A nanobody against a Xanthomonas adhesin domain-containing protein

A lone aspartate sits between a leucine and a valine on one strand of the target site, part of an adhesin domain-containing protein from Xanthomonas. The starting nanobody pairs its CDR2 backbone with that strand and its CDR3 backbone with another. All structures here, and the effect of every mutation, are computed rather than measured.

Target sequence: MTGLASRGSIAAESVSGSITLDVPRTVSAALQVDVFSGEIRSVAGQVKRPEYGPGKHLKARLGAGKGNVRLESHSGSVRVDYTN

Starting nanobody: EVQLVESGGGLVKPGGSLRLSCAASGFTISDYAMAWFRQAPGKEREFVSAIYSLGIRLYARSVKGRFTISRDNAKNSLYLQMNSLRAEDTAVYYCAASSSQRRATNPASYDYWGQGTLVTVSS

Computed backbone of the complex, before any changes:
């Protein structure tokens, strides 16, 4: 299959419940995490809380940044770890 | 025709382990987002874990550290290794596939489903 695998575009959405994203240390992707109600913990990037508007946001470049990984959570925390 | 066939369910004591398998046919699993969901009696189907391109995996918090998702592209199969099982893990477990690597935790985002395999964790 072409397309998503070659460019690495991944999106995940959670309505409720906390989730953990495990990324290989060799991954090459731009990471974006948005949480409306909950926390972000991540091995990479800085969590930002906008002065106006809801939620918390994280952006990070993993490796060369060739792919895209987007996580959205409405209610529940998101954790990003490296796979061992 | 696309098919997903789960196996490996059974009865196990708390603290035990099981390995679920999902054999896929009619498509190449490395091109798809692959996931496990579970449904306990009287409850909504709930996300367990997903595996994507780039080797990226997603876990529900309740199973992280106990369950491991993996796939074997040569066998076109998806696996779920379940360790440290608890009574609350009792459910029918479903394998699911999506041609889009989006909305991993929403069951409505998955195009194909298996028939399920029952896991019972009981003393």
């Amino acid at each position: 299959m072409t397309g998503l695998a070659s460019r690495g575009s991944i999106a995940a959405e959670s309505v409720s419940g906390s989730i953990t994203l495990d990324v290989p240390r060799t991954v090459s992707a731009a990471l974006q995490v948005d949480v409306f109600s909950g926390e972000i913990r991540s091995v990479a990037g800085q969590v930002k809380r906008p002065e106006y508007g809801p939620g918390k946001h994280l952006k990070a470049r993993l490796g060369a940044g060739k792919g895209n990984v987007r996580l959205e959570s409405h209610s529940g925390s998101v954790r990003v770890d490296y796979t061992n | 025709e696309v098919q997903l066939v789960e196996s490996g369910g059974g009865l196990v004591k708390p603290g035990g382990s099981l390995r679920l398998s999902c054999a896929a046919s009619g498509f190449t699993i490395s091109d798809y987002a692959m996931a496990w969901f579970r449904q306990a009696p009287g409850k909504e189907r709930e996300f367990v874990s997903a595996i994507y391109s780039l080797g990226i995996r997603l876990y529900a918090r309740s199973v992280k550290g106990r369950f491991t998702i993996s796939r074997d592209n040569a066998k076109n199969s998806l696996y779920l290794q379940m360790n440290s099982l608890r009574a609350e893990d009792t459910a029918v477990y479903y394998c699911a596939a999506s041609s889009s690597q989006r909305r991993a935790t929403n069951p409505a985002s998955y195009d194909y489903w298996g028939q399920g395999t029952l896991v019972t964790v009981s003393s």

Numbering runs sequentially along each chain, following no antibody scheme. Mutations are always in the binder, and the contact partners named belong to the target. Each mutant is built on and compared with the reference, the best design so far.

Mutant 1 combines p.Leu54Asp and p.Gly55His in CDR2. Leu54 rests against target Gly8 and Val27, while Gly55 grazes Asp22 and Pro24. Computed binding goes down. His55 meets Pro24, but Asp54 finds no steady partner, and binder Ile56 trades Leu21 and Val27 for Leu4 and Pro24. A carboxylate may suit these nonpolar surroundings poorly.

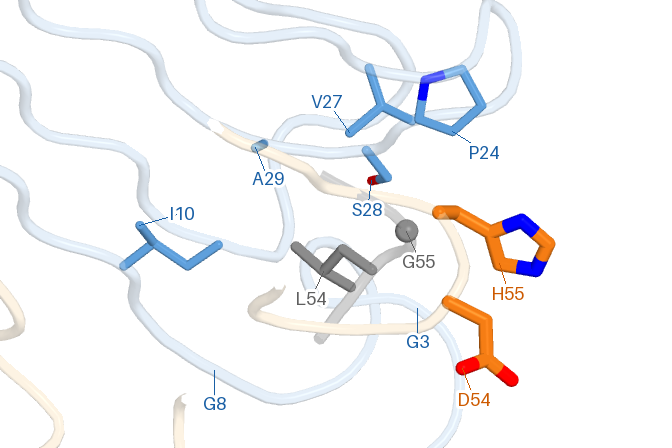
p.Leu54Asp and p.Gly55His near target Gly8, Pro24 and Val27, with old side chains gray, new ones orange and target residues blue. Dashes in these pictures mark polar contacts in a single prediction; a bond that most other predictions lack is treated as absent in the text.

Mutant 2 carries p.Tyr59Asn in CDR2 and p.Arg102Lys in CDR3. Tyr59 pairs backbones with target Thr20 and lies against Asp22; Arg102 contacts Ala11. The mutant is predicted to bind more weakly. Lys102 keeps Ala11, and Asn59 keeps the backbone pairing while hydrogen-bonding to Asp22. That bond may not repay the lost ring packing.

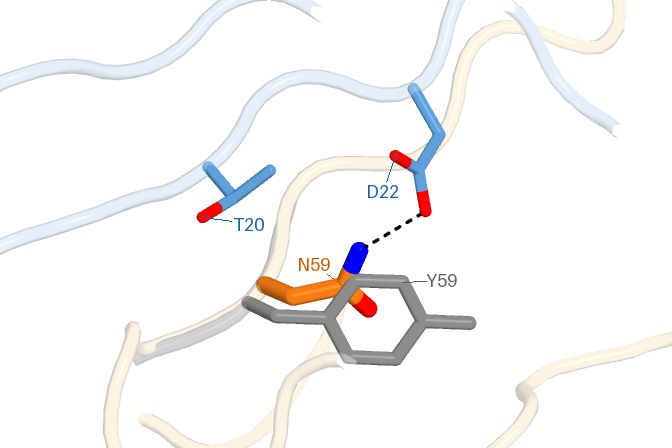
p.Tyr59Asn beside target Thr20 and Asp22.

Mutant 3 introduces p.Leu54Ala and p.Ile56Leu. Leu54 touches target Gly8 and Val27, and Ile56 nestles among Ile10, Leu21, Val23 and Val27. Computed binding is essentially unchanged. Ala54 now meets Gly3 and Leu4, while Leu56 exchanges Val27 for Leu4 and Pro24. This hydrophobic patch seems to accept different aliphatic shapes.

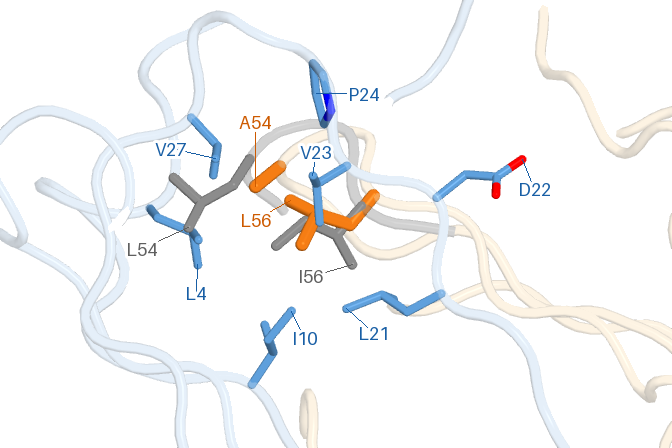
p.Leu54Ala and p.Ile56Leu with target Leu4, Ile10, Leu21 and Val23.

Mutant 4 pairs p.Asp31Ala in CDR1 with p.Tyr59His. Asp31 has no steady partner, whereas Tyr59 engages target Thr20 and Asp22. The modelled interface deteriorates. Ala31 is equally unengaged, and His59, like asparagine, keeps the backbone bond but replaces packing on Asp22 with a hydrogen bond. The repetition suggests that tyrosine's broad contact is useful.

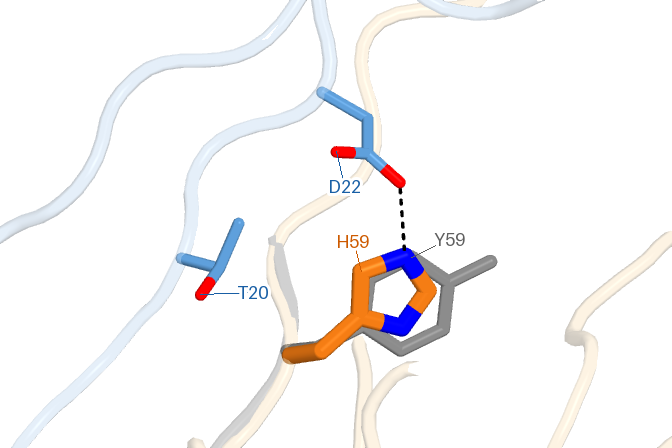
p.Tyr59His beside target Thr20 and Asp22.

Mutant 5 joins p.Tyr59Asn to p.Thr105Ser in CDR3. Tyr59 engages target Thr20 and Asp22; Thr105 hydrogen-bonds to the Glu13 backbone and leans on Glu13 and Ser14. The pair is predicted to weaken binding. Asn59 behaves as before, and Ser105, lacking threonine's methyl group, only brushes Ser14. Either loss of packing could contribute.

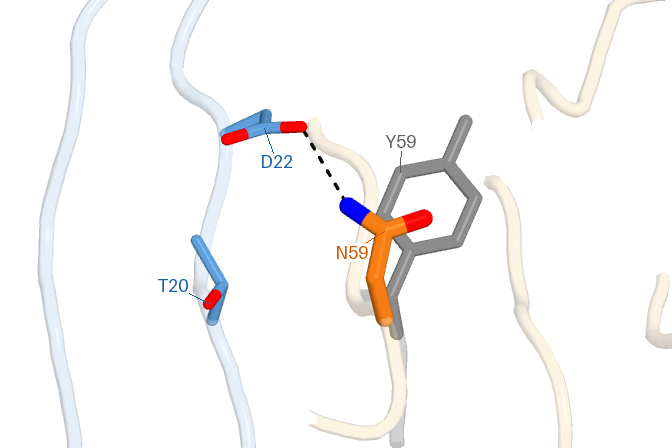
p.Tyr59Asn with target Thr20 and Asp22.

Mutant 6 contains p.Ser53Val, p.Ile56Trp and p.Arg102Met. Ser53 skims target Leu4, Gly8 and Ile10, Ile56 occupies the hydrophobic patch, and Arg102 contacts Ala11. Computed binding goes down sharply. The binder cannot be placed reliably, so its new contacts are unknown. Tryptophan may be too bulky for the patch, though no mutation is isolated.

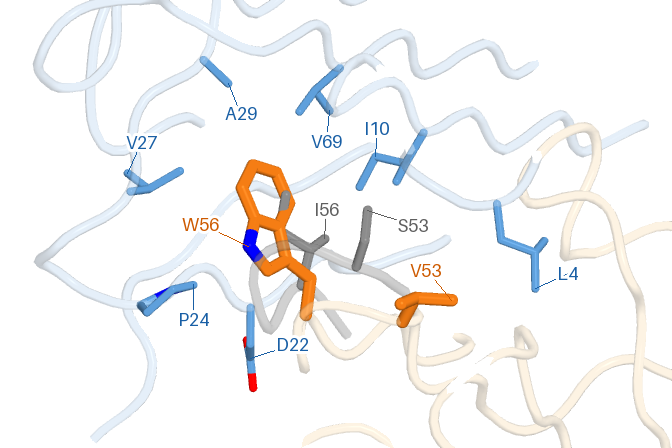
p.Ser53Val and p.Ile56Trp with target Leu4, Ile10 and Val27.

Mutant 7 makes p.Tyr52Leu and p.Ile56Val in CDR2. Both old residues touch target Ile10, and Ile56 also reaches Leu21, Val23 and Val27. The modelled interface is about as good as before. Leu52 holds Ile10, Val56 retains Ile10 and Leu21, and binder Thr105 gains Ile19. Covering the patch's centre may be sufficient.

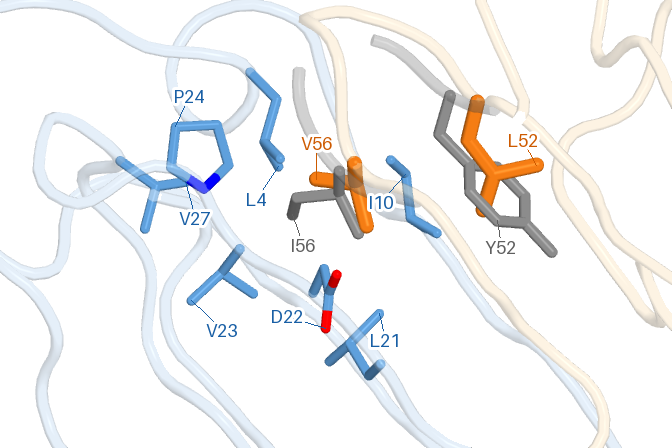
p.Tyr52Leu and p.Ile56Val near target Ile10, Leu21 and Val23.

Mutant 8 brings together p.Tyr52Phe, p.Ser53Glu and p.Ala104Ser. Tyr52 sits on target Ile10, Ser53 skims Leu4, Gly8 and Ile10, and CDR3's Ala104 grazes Ala11 through Glu13. Computed binding goes up, making this the reference. Phe52 adds Ala12, Glu53 makes only glancing contacts, and Ser104 hydrogen-bonds to the Glu13 backbone. Both the wider nonpolar contact and the new bond plausibly help.

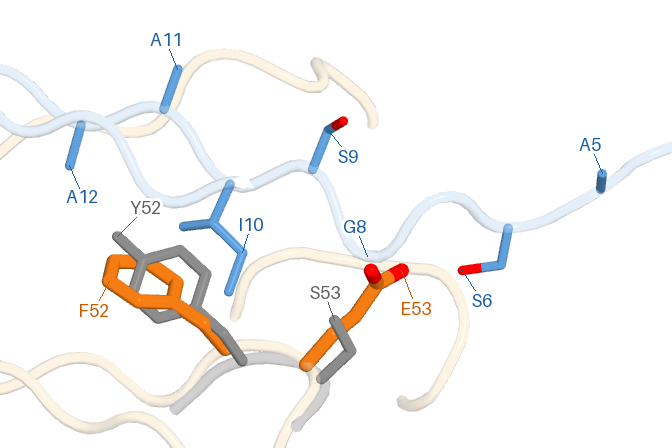
p.Tyr52Phe and p.Ser53Glu near target Gly8, Ser9, Ile10 and Ala12.

Mutant 9 has p.Leu54Gly and, in CDR3, p.Gln101Trp. In this reference, Leu54 contacts target Val27 and Gln101 brushes Ser9 and Ala11. Predicted binding holds level. Gly54 skims Gly3, Leu4 and Pro24, and Trp101 scarcely reaches Ala11. The leucine appears dispensable, and the indole finds little to cover.

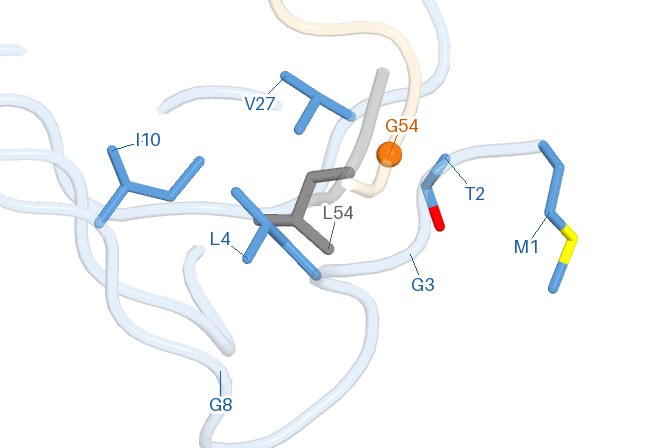
p.Leu54Gly near target Gly3, Leu4 and Val27.

Mutant 10 combines p.Gly55Tyr, p.Tyr59Arg and p.Ser104Gly. Gly55 grazes target Asp22 and Pro24, Tyr59 engages Thr20 and Asp22, and Ser104 bonds to Glu13. Computed binding stays about the same. Tyr55 remains peripheral and Gly104 loses the hydrogen bond. Arg59 keeps the backbone pairing and forms a salt bridge with Asp22, while binder Lys64 loses its own bridge there and approaches the like-charged target Arg79. Gains and losses may cancel.

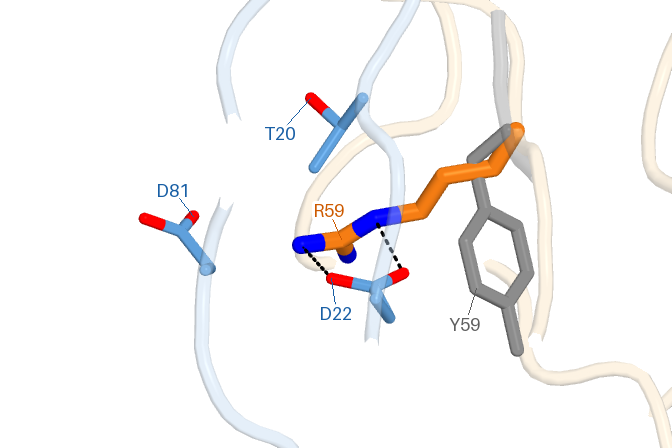
p.Tyr59Arg with target Thr20, Asp22 and Asp81.

Mutant 11 carries p.Gln101Glu and p.Thr105Leu. Gln101 brushes target Ser9 and Ala11, and Thr105 pairs backbones with Glu13. This design is less likely to bind, by the model. Glu101 hardly touches Ala11, and binder Ile56 loses Val23, yet Leu105 keeps the pairing and adds packing against Glu13, Ser14 and Ile19. These contacts do not readily explain the decline.

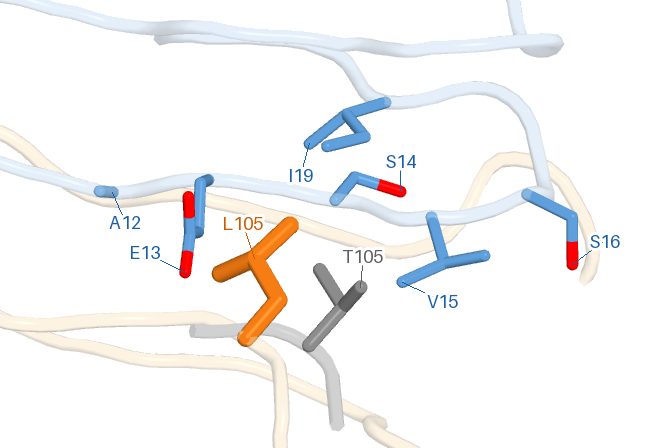
p.Thr105Leu near target Glu13, Ser14 and Ile19.

Mutant 12 introduces p.Ile56Arg and p.Leu58Asn in CDR2. Ile56 lies among target Ile10, Leu21, Val23, Val27 and Val69, and Leu58 covers Ile19 and Leu21. The modelled interface deteriorates severely, leaving no trustworthy arrangement of the complex. Burying charged or polar groups against these hydrocarbon side chains probably costs hydration without offering bonds in return.

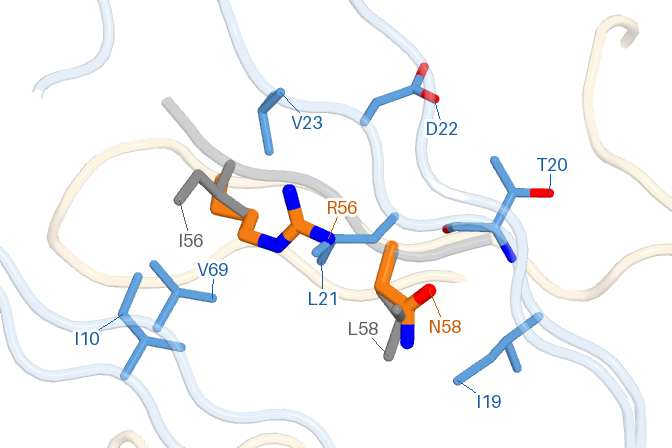
p.Ile56Arg and p.Leu58Asn laid onto the reference's pose, near target Ile10, Ile19 and Leu21.

Mutant 13 makes p.Phe52Tyr and p.Glu53Ala. Phe52 contacts target Ile10 and Ala12, while Glu53 skims Gly8 through Ile10. Computed binding goes down. Tyr52 loses Ala12, and Ala53 merely grazes Ile10. Since binder Ser104 remains, position 52, position 53 or both probably contributed to mutant 8's gain.

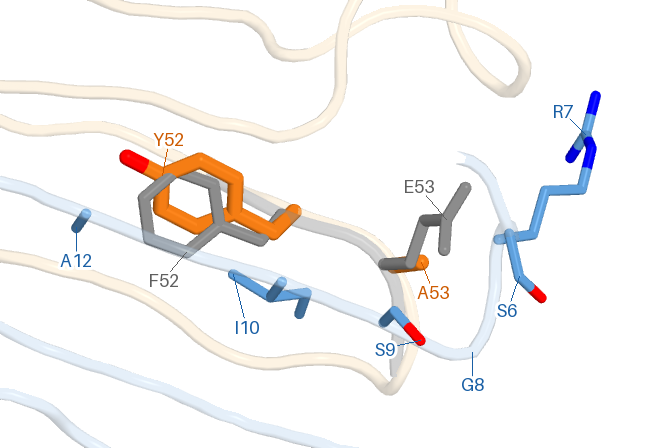
p.Phe52Tyr and p.Glu53Ala near target Ser9, Ile10 and Ala12.

Mutant 14 pairs p.Leu54Gly with p.Arg102Thr. Leu54 touches target Val27, and Arg102 touches Ala11. The mutant is predicted to bind more tightly and becomes the reference. Gly54 brushes the target's N-terminus and Pro24, while Thr102 lies along Ala11, Ala12 and Glu13. Threonine favors extended backbones and seems the likelier contributor, as mutant 9 had Gly54 without a gain, but neither mutation is tested alone.

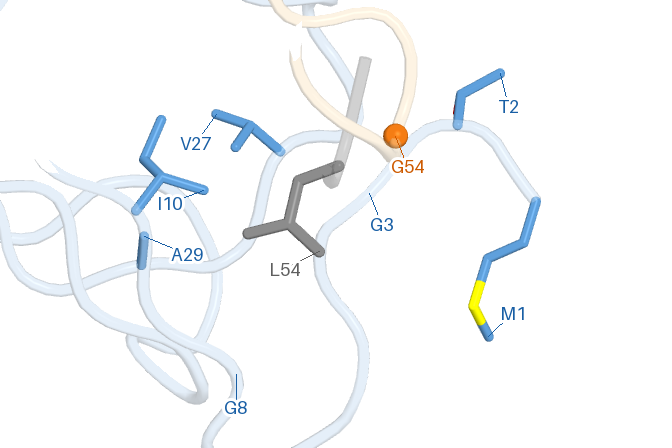
p.Leu54Gly near target Met1, Thr2, Gly3 and Val27.

Mutant 15 contains p.Arg103Ile and p.Tyr110Met in CDR3. Arg103 pairs backbones with target Ala11 and Glu13; Tyr110 has no steady partner. The modelled interface improves, and both mutations join the reference. Ile103 keeps those bonds and Met110 remains unengaged. Binder Gln101 gains packing on Ile10 and a backbone bond to Ala11, while binder Ser104 loses packing on Glu13. Beta-branched isoleucine might steady the strand pairing, although an indirect effect of Met110 is possible.

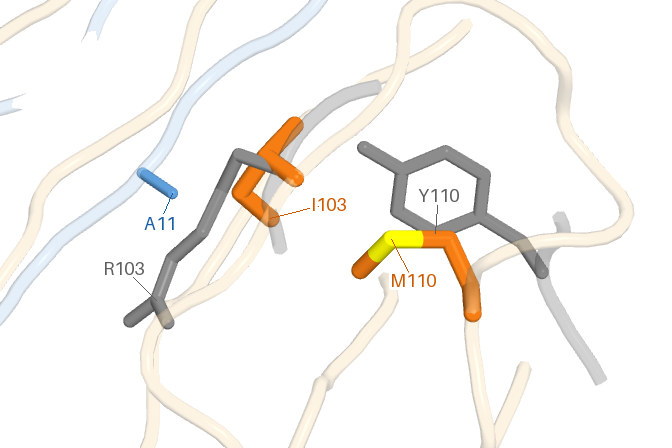
p.Arg103Ile and p.Tyr110Met with target Ala11.

Mutant 16 has p.Gly54Tyr and p.Leu58Gln. Gly54 skims target Gly3, Leu4, Pro24 and Val27, and Leu58 covers Ile19 and Leu21. The pair is predicted to weaken binding greatly. Tyr54 settles on Gly3 and Leu4, while binder Glu53 loses Leu4 and binder Ser104 loses its Glu13 bond. Gln58 keeps leucine's partners, but its amide probably suits them poorly, echoing mutant 12. Tyrosine's bulk may also contribute.

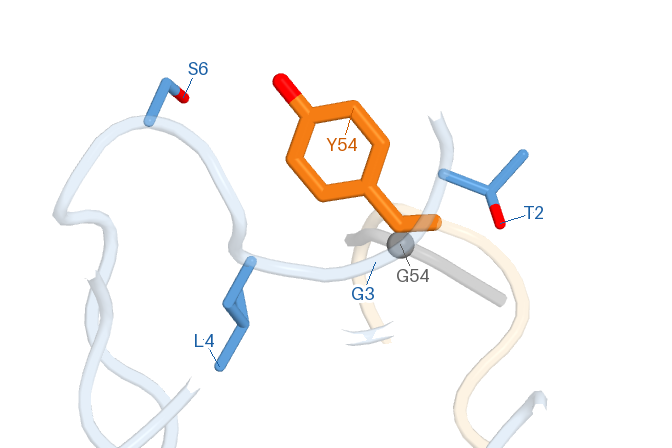
p.Gly54Tyr near target Gly3 and Leu4.

Mutant 17 combines p.Phe52Leu, p.Gln101Tyr and p.Thr102Arg. Phe52 and Gln101 rest on target Ile10, and Gln101 pairs backbones with Ala11, which Thr102 also touches. The design is far less likely to bind, by the model. Leu52 keeps Ile10 and both Ala11 contacts persist. Binder Tyr101 and Ile56 lack packing on Ile10, though Glu53 gains it, and Ser104 loses its Glu13 bond. Several small disturbances may add up.

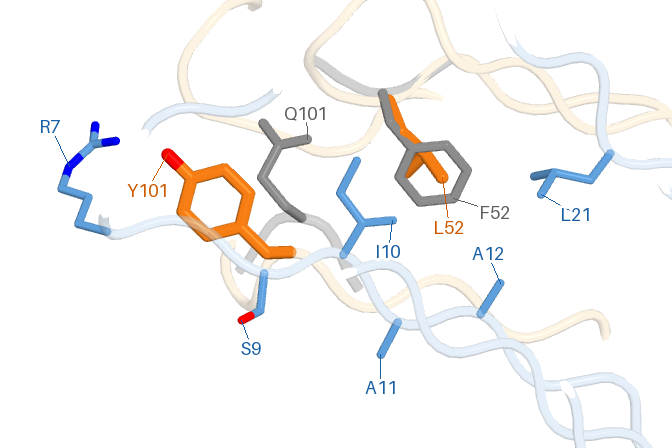
p.Phe52Leu and p.Gln101Tyr near target Ile10, Ala11 and Ala12.

The best design is mutant 15, confidently modelled and predicted to bind far more tightly than the start. It carries p.Tyr52Phe, p.Ser53Glu, p.Leu54Gly, p.Arg102Thr, p.Arg103Ile, p.Ala104Ser and p.Tyr110Met.

Final nanobody: EVQLVESGGGLVKPGGSLRLSCAASGFTISDYAMAWFRQAPGKEREFVSAIFEGGIRLYARSVKGRFTISRDNAKNSLYLQMNSLRAEDTAVYYCAASSSQTISTNPASMDYWGQGTLVTVSS

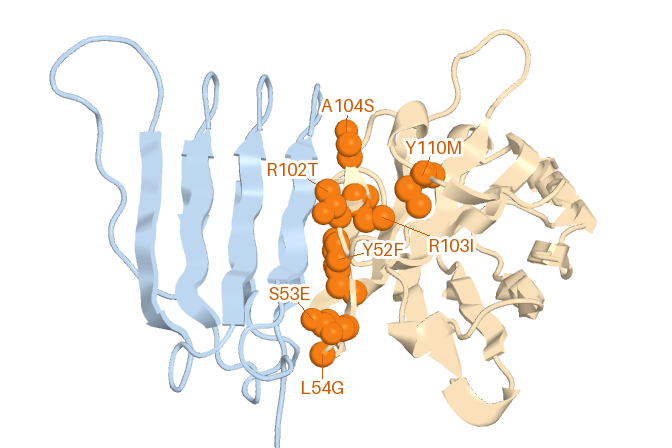
The final complex, with the target pale blue, the binder pale orange and side chains that differ from the start as orange spheres.

The predictions favor a binder that pairs backbones with two stretches of the target: binder positions 57, 59 and 61 with Asp22, Thr20 and Ser18, and positions 101, 103 and 105 with Ala11 and Glu13. Between them, target Ile10, Ile19 and Leu21 suit a modest aliphatic residue at binder position 56 and leucine at 58. Target Asp22 is well served by binder Tyr59 and framework Lys64, with arginine at 59 tolerated in one combination.

The predicted gains come in groups: binder Phe52 and Glu53 with a hydrogen-bonding Ser104, Gly54 with beta-branched Thr102, and Ile103 with Met110. With the same caution about combined mutations, the predictions favor avoiding polar residues at 58, arginine or tryptophan at 56, asparagine or histidine at 59, and aspartate or tyrosine at 54.